Substitutions in a nanobody directed at a HicB antitoxin

The target is a type II toxin-antitoxin system HicB family antitoxin from Hymenobacter.

Target sequence, possibly one domain of the protein: MELTVIIQQGEDGWITGQIEQIPAVISQGRTIEELKFMLRDALALYLETQQEMTAKAYQGQAYSRESFGQLNAA

Starting nanobody, numbered sequentially rather than by an antibody scheme: QVQLQESGGGLVQAGGSLRLSCAASEHTDGIYIMGWFRQAPGKEREFVAAIFVYVDRTYYADSVKGRFTISRDNAKRTQYLQMSSLKPEDTAVYYCAASEYVTTYLSESHVNYWGQGTQVTVSS

Computed backbone of the complex, before any changes:
Amino acid sequence: MELTVIIQQGEDGWITGQIEQIPAVISQGRTIEELKFMLRDALALYLETQQEMTAKAYQGQAYSRESFGQLNAA
Amino acid sequence: QVQLQESGGGLVQAGGSLRLSCAASEHTDGIYIMGWFRQAPGKEREFVAAIFVYVDRTYYADSVKGRFTISRDNAKRTQYLQMSSLKPEDTAVYYCAASEYVTTYLSESHVNYWGQGTQVTVSS
């Protein structure tokens, strides 16, 4: 599975981007490469956020963790 | 609909301190970042500080680093801005802000909810 970025020209030479599959994740950059770098950083933070929210939902409950691996989308 | 209410503004001498508070009226699914912006007379509203609701992350504008600290009490749905070593340049209306986006670069255009503002005046 491939993530896609919706890109628009912003103000004062900035390029804005949003991950289409994960719309809460946004950033901006002066170039496409900078934008992608910033988006990868924001995506990592989003995943950390979702992990924390999920862990809190299981507080006080028995559970285990197993590796799921990577999505087979290539 | 989230309502944000600021408090704690006022008049303070240069070098002094103030603590601003911002309470949310209800739990807000999908709010990931809370923060503060400020607007001095005749100027554009500018970012001051942000805190993530669900992870232990904060970030600050360069002009306030080392002087301001943002924190949050999740049980009270309240965030705080502790302002220290205040300068006349910090005089502004301070606005509480909430965002439904996840970013390490919070801009005014990505704020979903604003408070009404609280005046901070720093005299020399």

Every structure and binding outcome here is a computed prediction, with no affinity measurement behind it.

The first design makes V102Y and T103W in CDR3 of the starting nanobody, and is predicted to weaken binding greatly. Originally, the backbone of V102 hydrogen bonds to that of target A24 and I26, and its side chain meets target L45 and Y46. Binder T103 touches target I26 and hydrogen bonds to its backbone. The variant cannot be placed reliably, perhaps because large rings crowd this close pairing of chains. The starting nanobody remains the template, meaning the best design so far, on which the next is built.

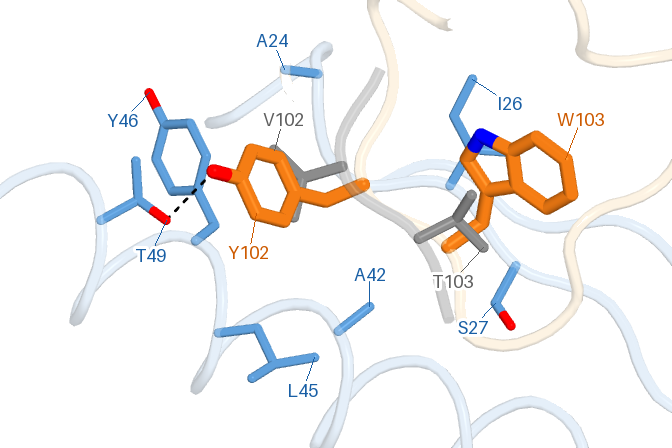
Binder V102Y and T103W near target A24, I26, L45 and Y46, with old side chains gray, new ones orange and target residues blue. Here and below, any dashes link polar atoms that lie close in one sampled model; the description keeps to bonds found in a majority of the models.

Y54Q in CDR2 with H110F in CDR3 is predicted to strengthen binding. Q54 keeps the tyrosine's contacts with target T49 and M53 and adds a hydrogen bond to target K56. Where H110 rests only on target I26, F110 covers T16, I26, S27 and Q28, a strand surface that may suit a nonpolar ring. Either substitution could account for the gain, and both enter the template.

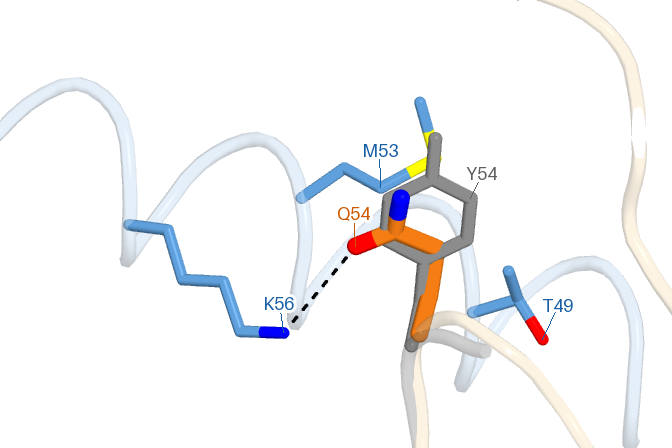
Binder Y54Q beside target T49, M53 and K56.

Combining S107Q and F110T in CDR3 is computed to be highly unfavorable. In the template, S107 only grazes target Q28, while F110 lies across the target's strands. No dependable model of the new complex emerges, so its contacts are unknown, although threonine is probably too small to cover the same surface as the ring. Neither substitution is kept.

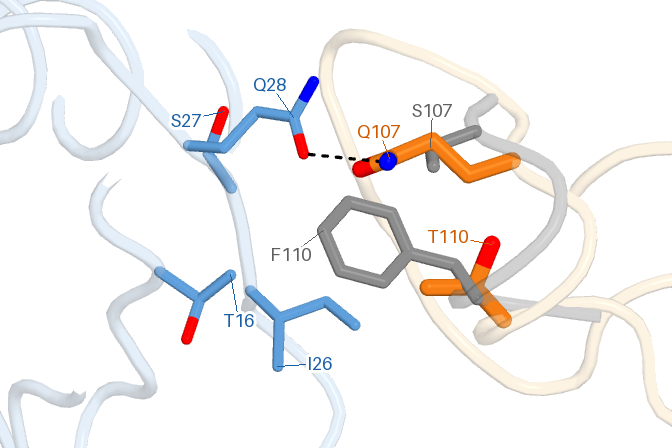
Binder F110T and S107Q with target T16, I26, S27 and Q28.

The design with Q54V in CDR2 and T104V in CDR3 is predicted to bind better. V54 gives up the hydrogen bond to target K56, keeps target T49 and M53, and adds E52. T104 touches only target D41, whereas V104 also reaches M38 and A42. Valine resembles threonine with a methyl in place of the hydroxyl, which plausibly suits these nonpolar helix residues. The two effects cannot be separated, and both valines are carried forward.

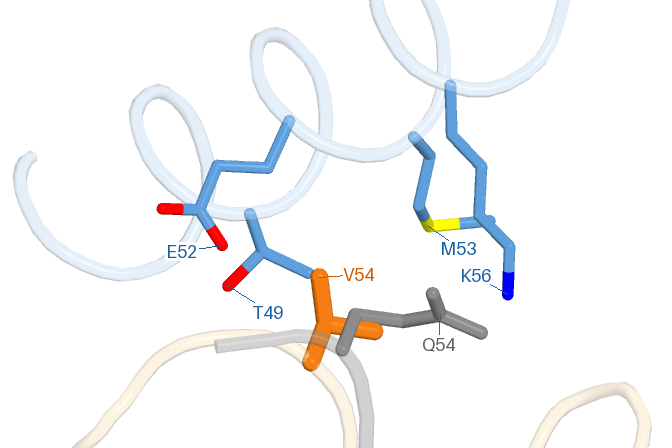
Binder Q54V among target T49, E52, M53 and K56.

S107D together with F110H is predicted to destabilize the complex severely. D107 sits more firmly against target Q28 than the serine does, but H110 holds only target I26 and Q28, losing T16 and S27. The smaller, more polar ring is a likely cause, though the new negative charge at binder position 107 may also cost something. The template is unchanged.

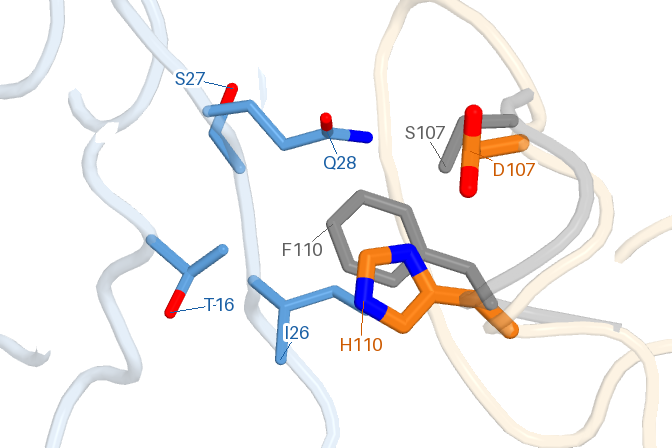
Binder F110H and S107D against target T16, I26, S27 and Q28.

F52L in CDR2, paired with F110Y, is predicted to be very damaging. In the template, binder F52 leans on target L45 and F110 on the strands. The variant has no reliable placement, so contacts cannot explain the result. Leucine might fall short of the target helix, or the tyrosine hydroxyl might fit poorly against the strands. Both phenylalanines stay.

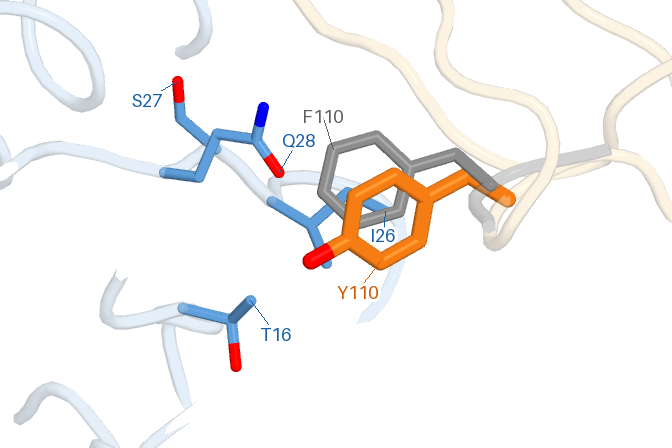
Binder F110Y next to target T16, I26, S27 and Q28.

The neighboring CDR2 substitutions V54S and V55L are predicted to be tolerated, leaving binding about the same. S54 only brushes target T49, E52 and M53, which V54 contacts more fully, and L55 meets target E48 and T49 just as V55 does. This suggests that close packing at binder position 54 is dispensable, unless the leucine compensates for it. With no clear gain, the template stands.

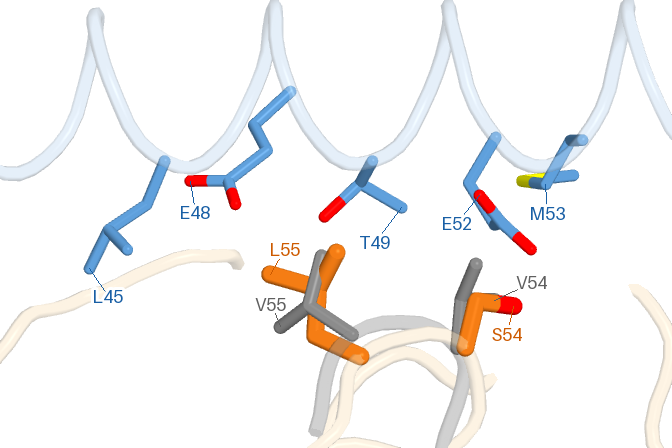
Binder V55L and V54S along target E48, T49, E52 and M53.

Y32K in CDR1 with S109G in CDR3 is predicted to weaken binding. Y32 lies against target T49 and hydrogen bonds to target Q50, whereas K32 makes only glancing contact with T49, Q50 and M53. G109 loses the serine's faint touch on target Q28. A flexible, charged chain seems a poor replacement for the tyrosine, but glycine could also loosen CDR3. The pair is dropped.

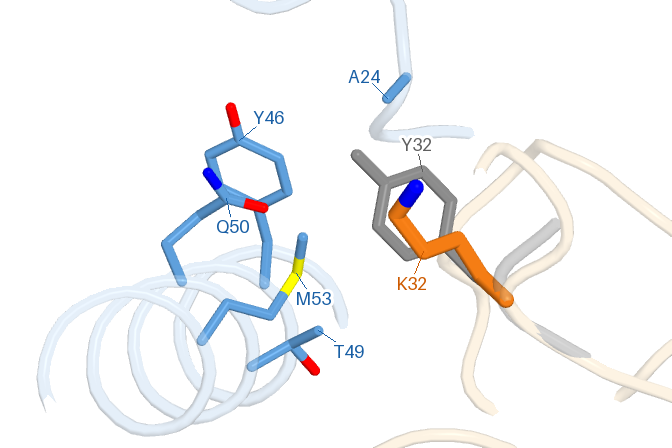
Binder Y32K near target T49, Q50 and M53.

With Y101N and Y105W in CDR3, the nanobody is predicted to bind much worse. Y101 covers target A24 and I26, while the shorter N101 retains only I26. Y105 rests on target M38, but W105, despite its size, finds no lasting contact. Binder Y32 gains a contact with target Y46, apparently too little to offset the losses in CDR3. The template keeps both tyrosines.

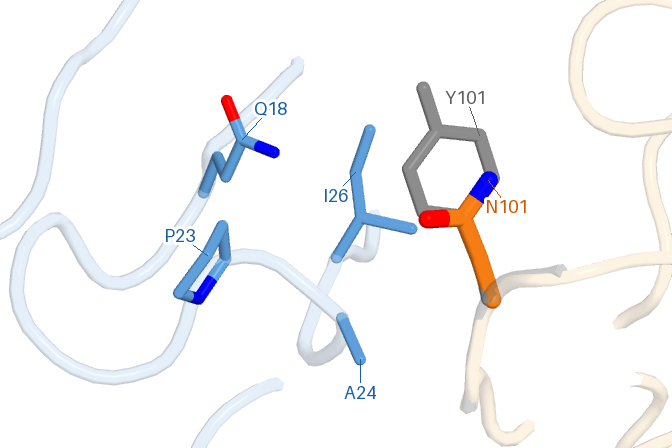
Binder Y101N with target Q18, P23, A24 and I26.

Y32L plus Y101F is computed to be strongly unfavorable. L32 cannot make the tyrosine's hydrogen bond to target Q50 and scarcely reaches target T49. F101 preserves the contacts of Y101 with target A24 and I26. The visible loss is thus at binder position 32, although a role for the Y101 hydroxyl cannot be excluded. Neither substitution is adopted.

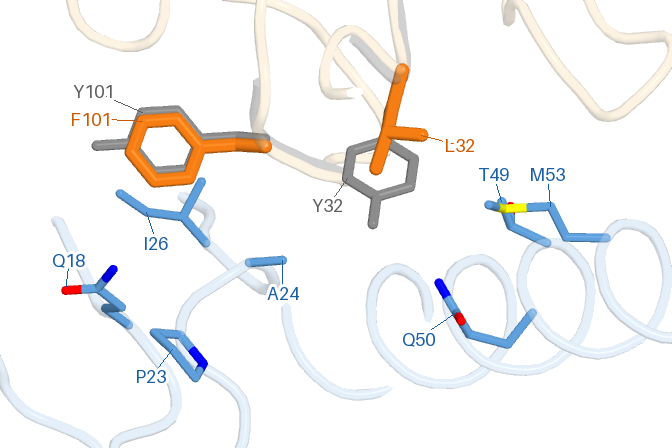
Binder Y101F and Y32L beside target A24, I26, T49 and Q50.

The design carrying V102F and Y105Q is predicted to destabilize the complex greatly. F102 keeps the valine's backbone hydrogen bonds and its contacts with target L45 and Y46, and adds target V25 and T49. Q105 still touches target M38. However, binder Y32 loses both its packing against target T49 and its hydrogen bond to Q50. The larger ring may displace Y32, so that extra contacts at one position come at the expense of another. The template stays as it is.

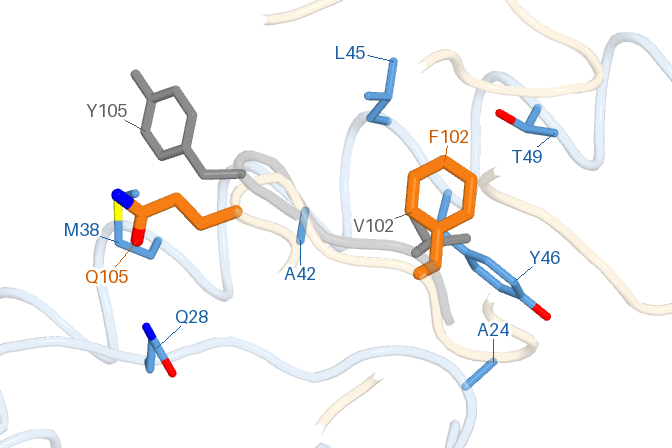
Binder V102F and Y105Q among target A24, M38, L45, Y46 and T49.

V55P with S109G is predicted to weaken binding sharply. P55 touches target L45 in place of the valine's partners E48 and T49, and G109 again loses a marginal contact with target Q28. Proline restricts the backbone and lacks an amide hydrogen, so it may reshape CDR2, though the glycine could share the blame. Both substitutions are set aside.

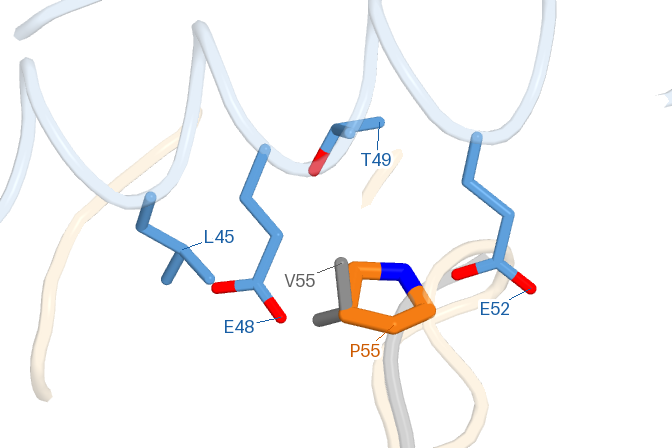
Binder V55P alongside target L45, E48, T49 and E52.

Y101N combined with S107A is computed to be unfavorable. N101 stays against target I26 and trades the ring's packing on target A24 for a hydrogen bond to its backbone. A107, like the serine, hardly touches target Q28. Elsewhere, binder Y32 loses its hydrogen bond to target Q50. The new polar contact does not appear to repay these losses, and the template is retained.

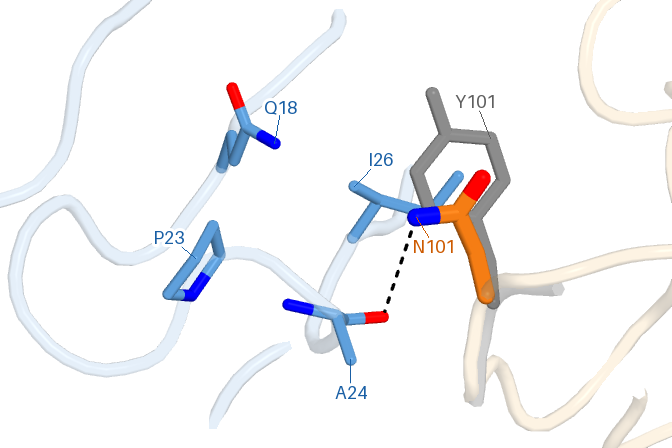
Binder Y101N near target P23, A24 and I26.

V55I and Y59N, both in CDR2, are together predicted to be advantageous. I55 contacts the same target residues as V55, E48 and T49, and neither tyrosine nor asparagine at binder position 59 has a persistent contact with the target. The contacts therefore do not explain the gain. Isoleucine's extra carbon may fill the space against the helix better, or N59 may act indirectly. Both join the template.

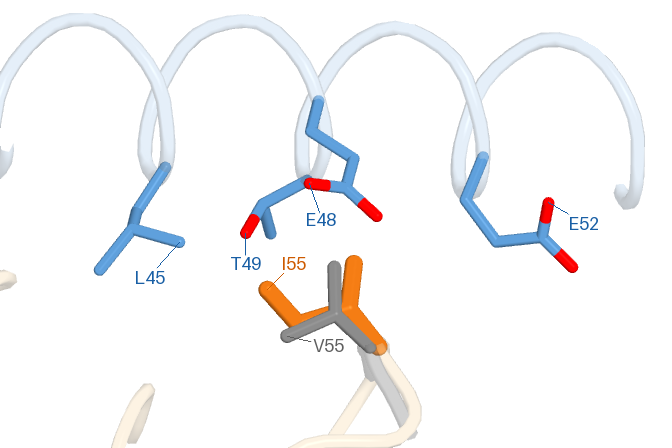
Binder V55I against target L45, E48, T49 and E52.

The design with I55L and Y101N is predicted to bind worse. L55 keeps the isoleucine's contacts with target E48 and T49. N101 again touches target I26 and hydrogen bonds to the backbone of target A24 instead of covering that residue. Loss of the aromatic ring is the likelier cause, since leucine is tolerated in the earlier design with V54S. Neither substitution is carried forward.

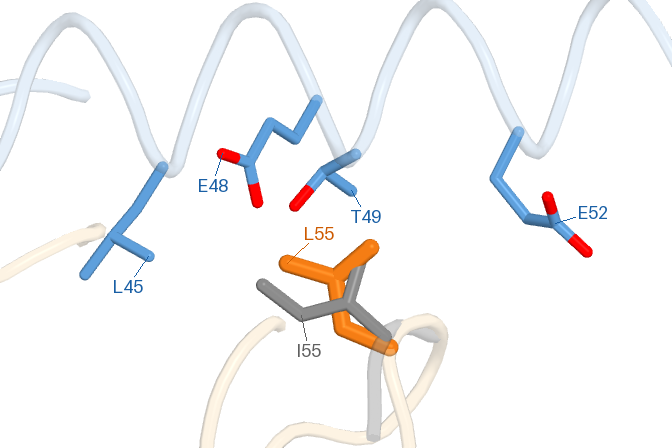
Binder I55L beside target L45, E48, T49 and E52.

Pairing I55F with Y101N is predicted to be highly damaging. F55 adds target L45 to the isoleucine's E48 and T49, and N101 makes the same contacts as in the preceding design. The two designs differ only at binder position 55, so phenylalanine fares worse than leucine in this background despite touching more of the target. Its ring may be too bulky to settle against the helix. The template keeps I55 and Y101.

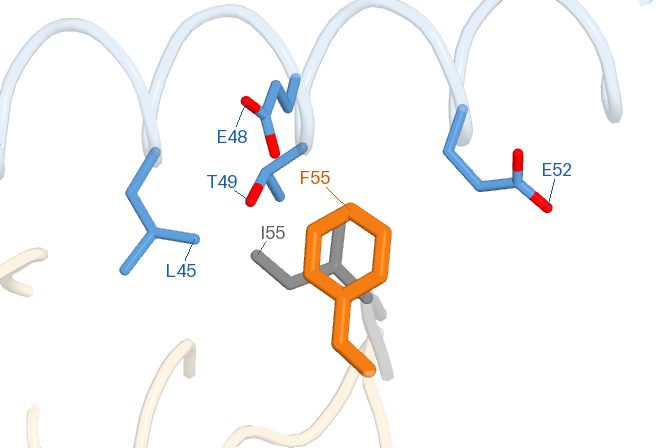
Binder I55F with target L45, E48, T49 and E52.

V102K with F110T is predicted to weaken binding drastically. In the template, V102 sits against target L45 and Y46 and F110 spans the strands, but the variant's position on the target is too uncertain to assign contacts. A long, charged side chain in a largely nonpolar site and the removal of the ring could each be responsible. The design is not kept.

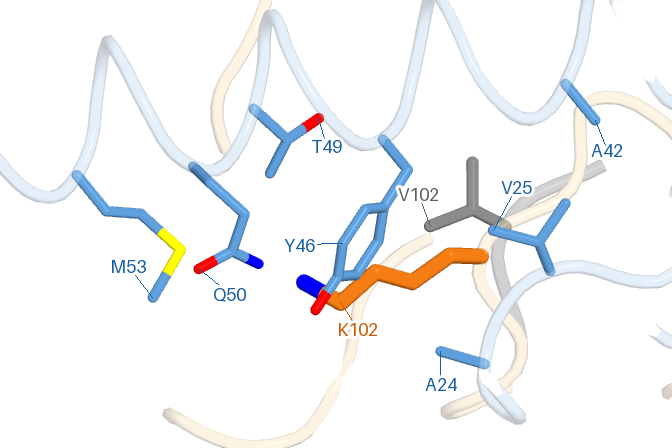
Binder V102K, superimposed on the template's pose, near target A24, V25, A42, Y46 and T49.

The best design overall is the template reached with V55I and Y59N. It differs from the starting nanobody by Y54V, V55I, Y59N, T104V and H110F, is predicted to bind far better, and has a confidently modelled interface.

Final sequence: QVQLQESGGGLVQAGGSLRLSCAASEHTDGIYIMGWFRQAPGKEREFVAAIFVVIDRTNYADSVKGRFTISRDNAKRTQYLQMSSLKPEDTAVYYCAASEYVTVYLSESFVNYWGQGTQVTVSS

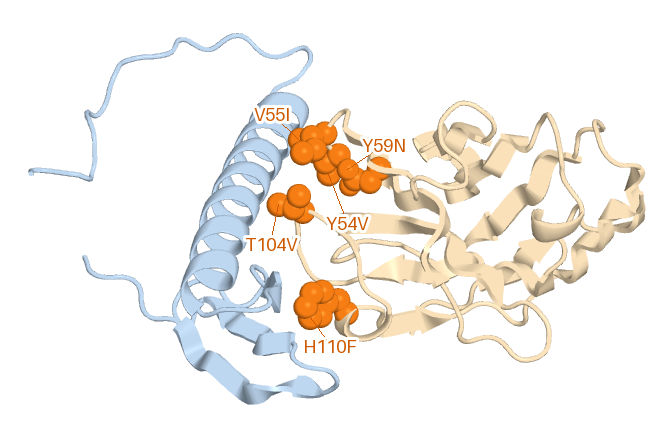
The whole final complex, with the target pale blue, the binder pale orange and side chains that differ from the start as orange spheres.

The predictions favor a binder that pairs its CDR3 backbone with target A24 and I26 and covers the nearby strands and helix with side chains of matching size. Because substitutions come in pairs, most preferences at single positions are inferred. At the center, the models favor a compact V102 against target L45 and Y46, with T103 hydrogen bonded to the backbone of target I26. Around them they favor aromatic Y101 over target A24 and I26, nonpolar F110 across target T16 and I26 to Q28, and a small nonpolar V104 against target M38, D41 and A42, with Y105 also on M38.

Further along the target's helical surface, the predictions favor binder Y32, which both packs against target T49 and hydrogen bonds to Q50, and a branched aliphatic residue such as I55 against target E48 and T49. Binder F52 and R57 rest on target L45, though R57 is never varied, and binder position 54 appears relatively permissive. The changes to avoid, as predicted, are bulk or charge at binder position 102, smaller or more polar residues at 110, loss of the ring at 32 or 101, and proline or phenylalanine at 55. Replacements of F52 and Y105 also appear only in designs predicted to bind much worse.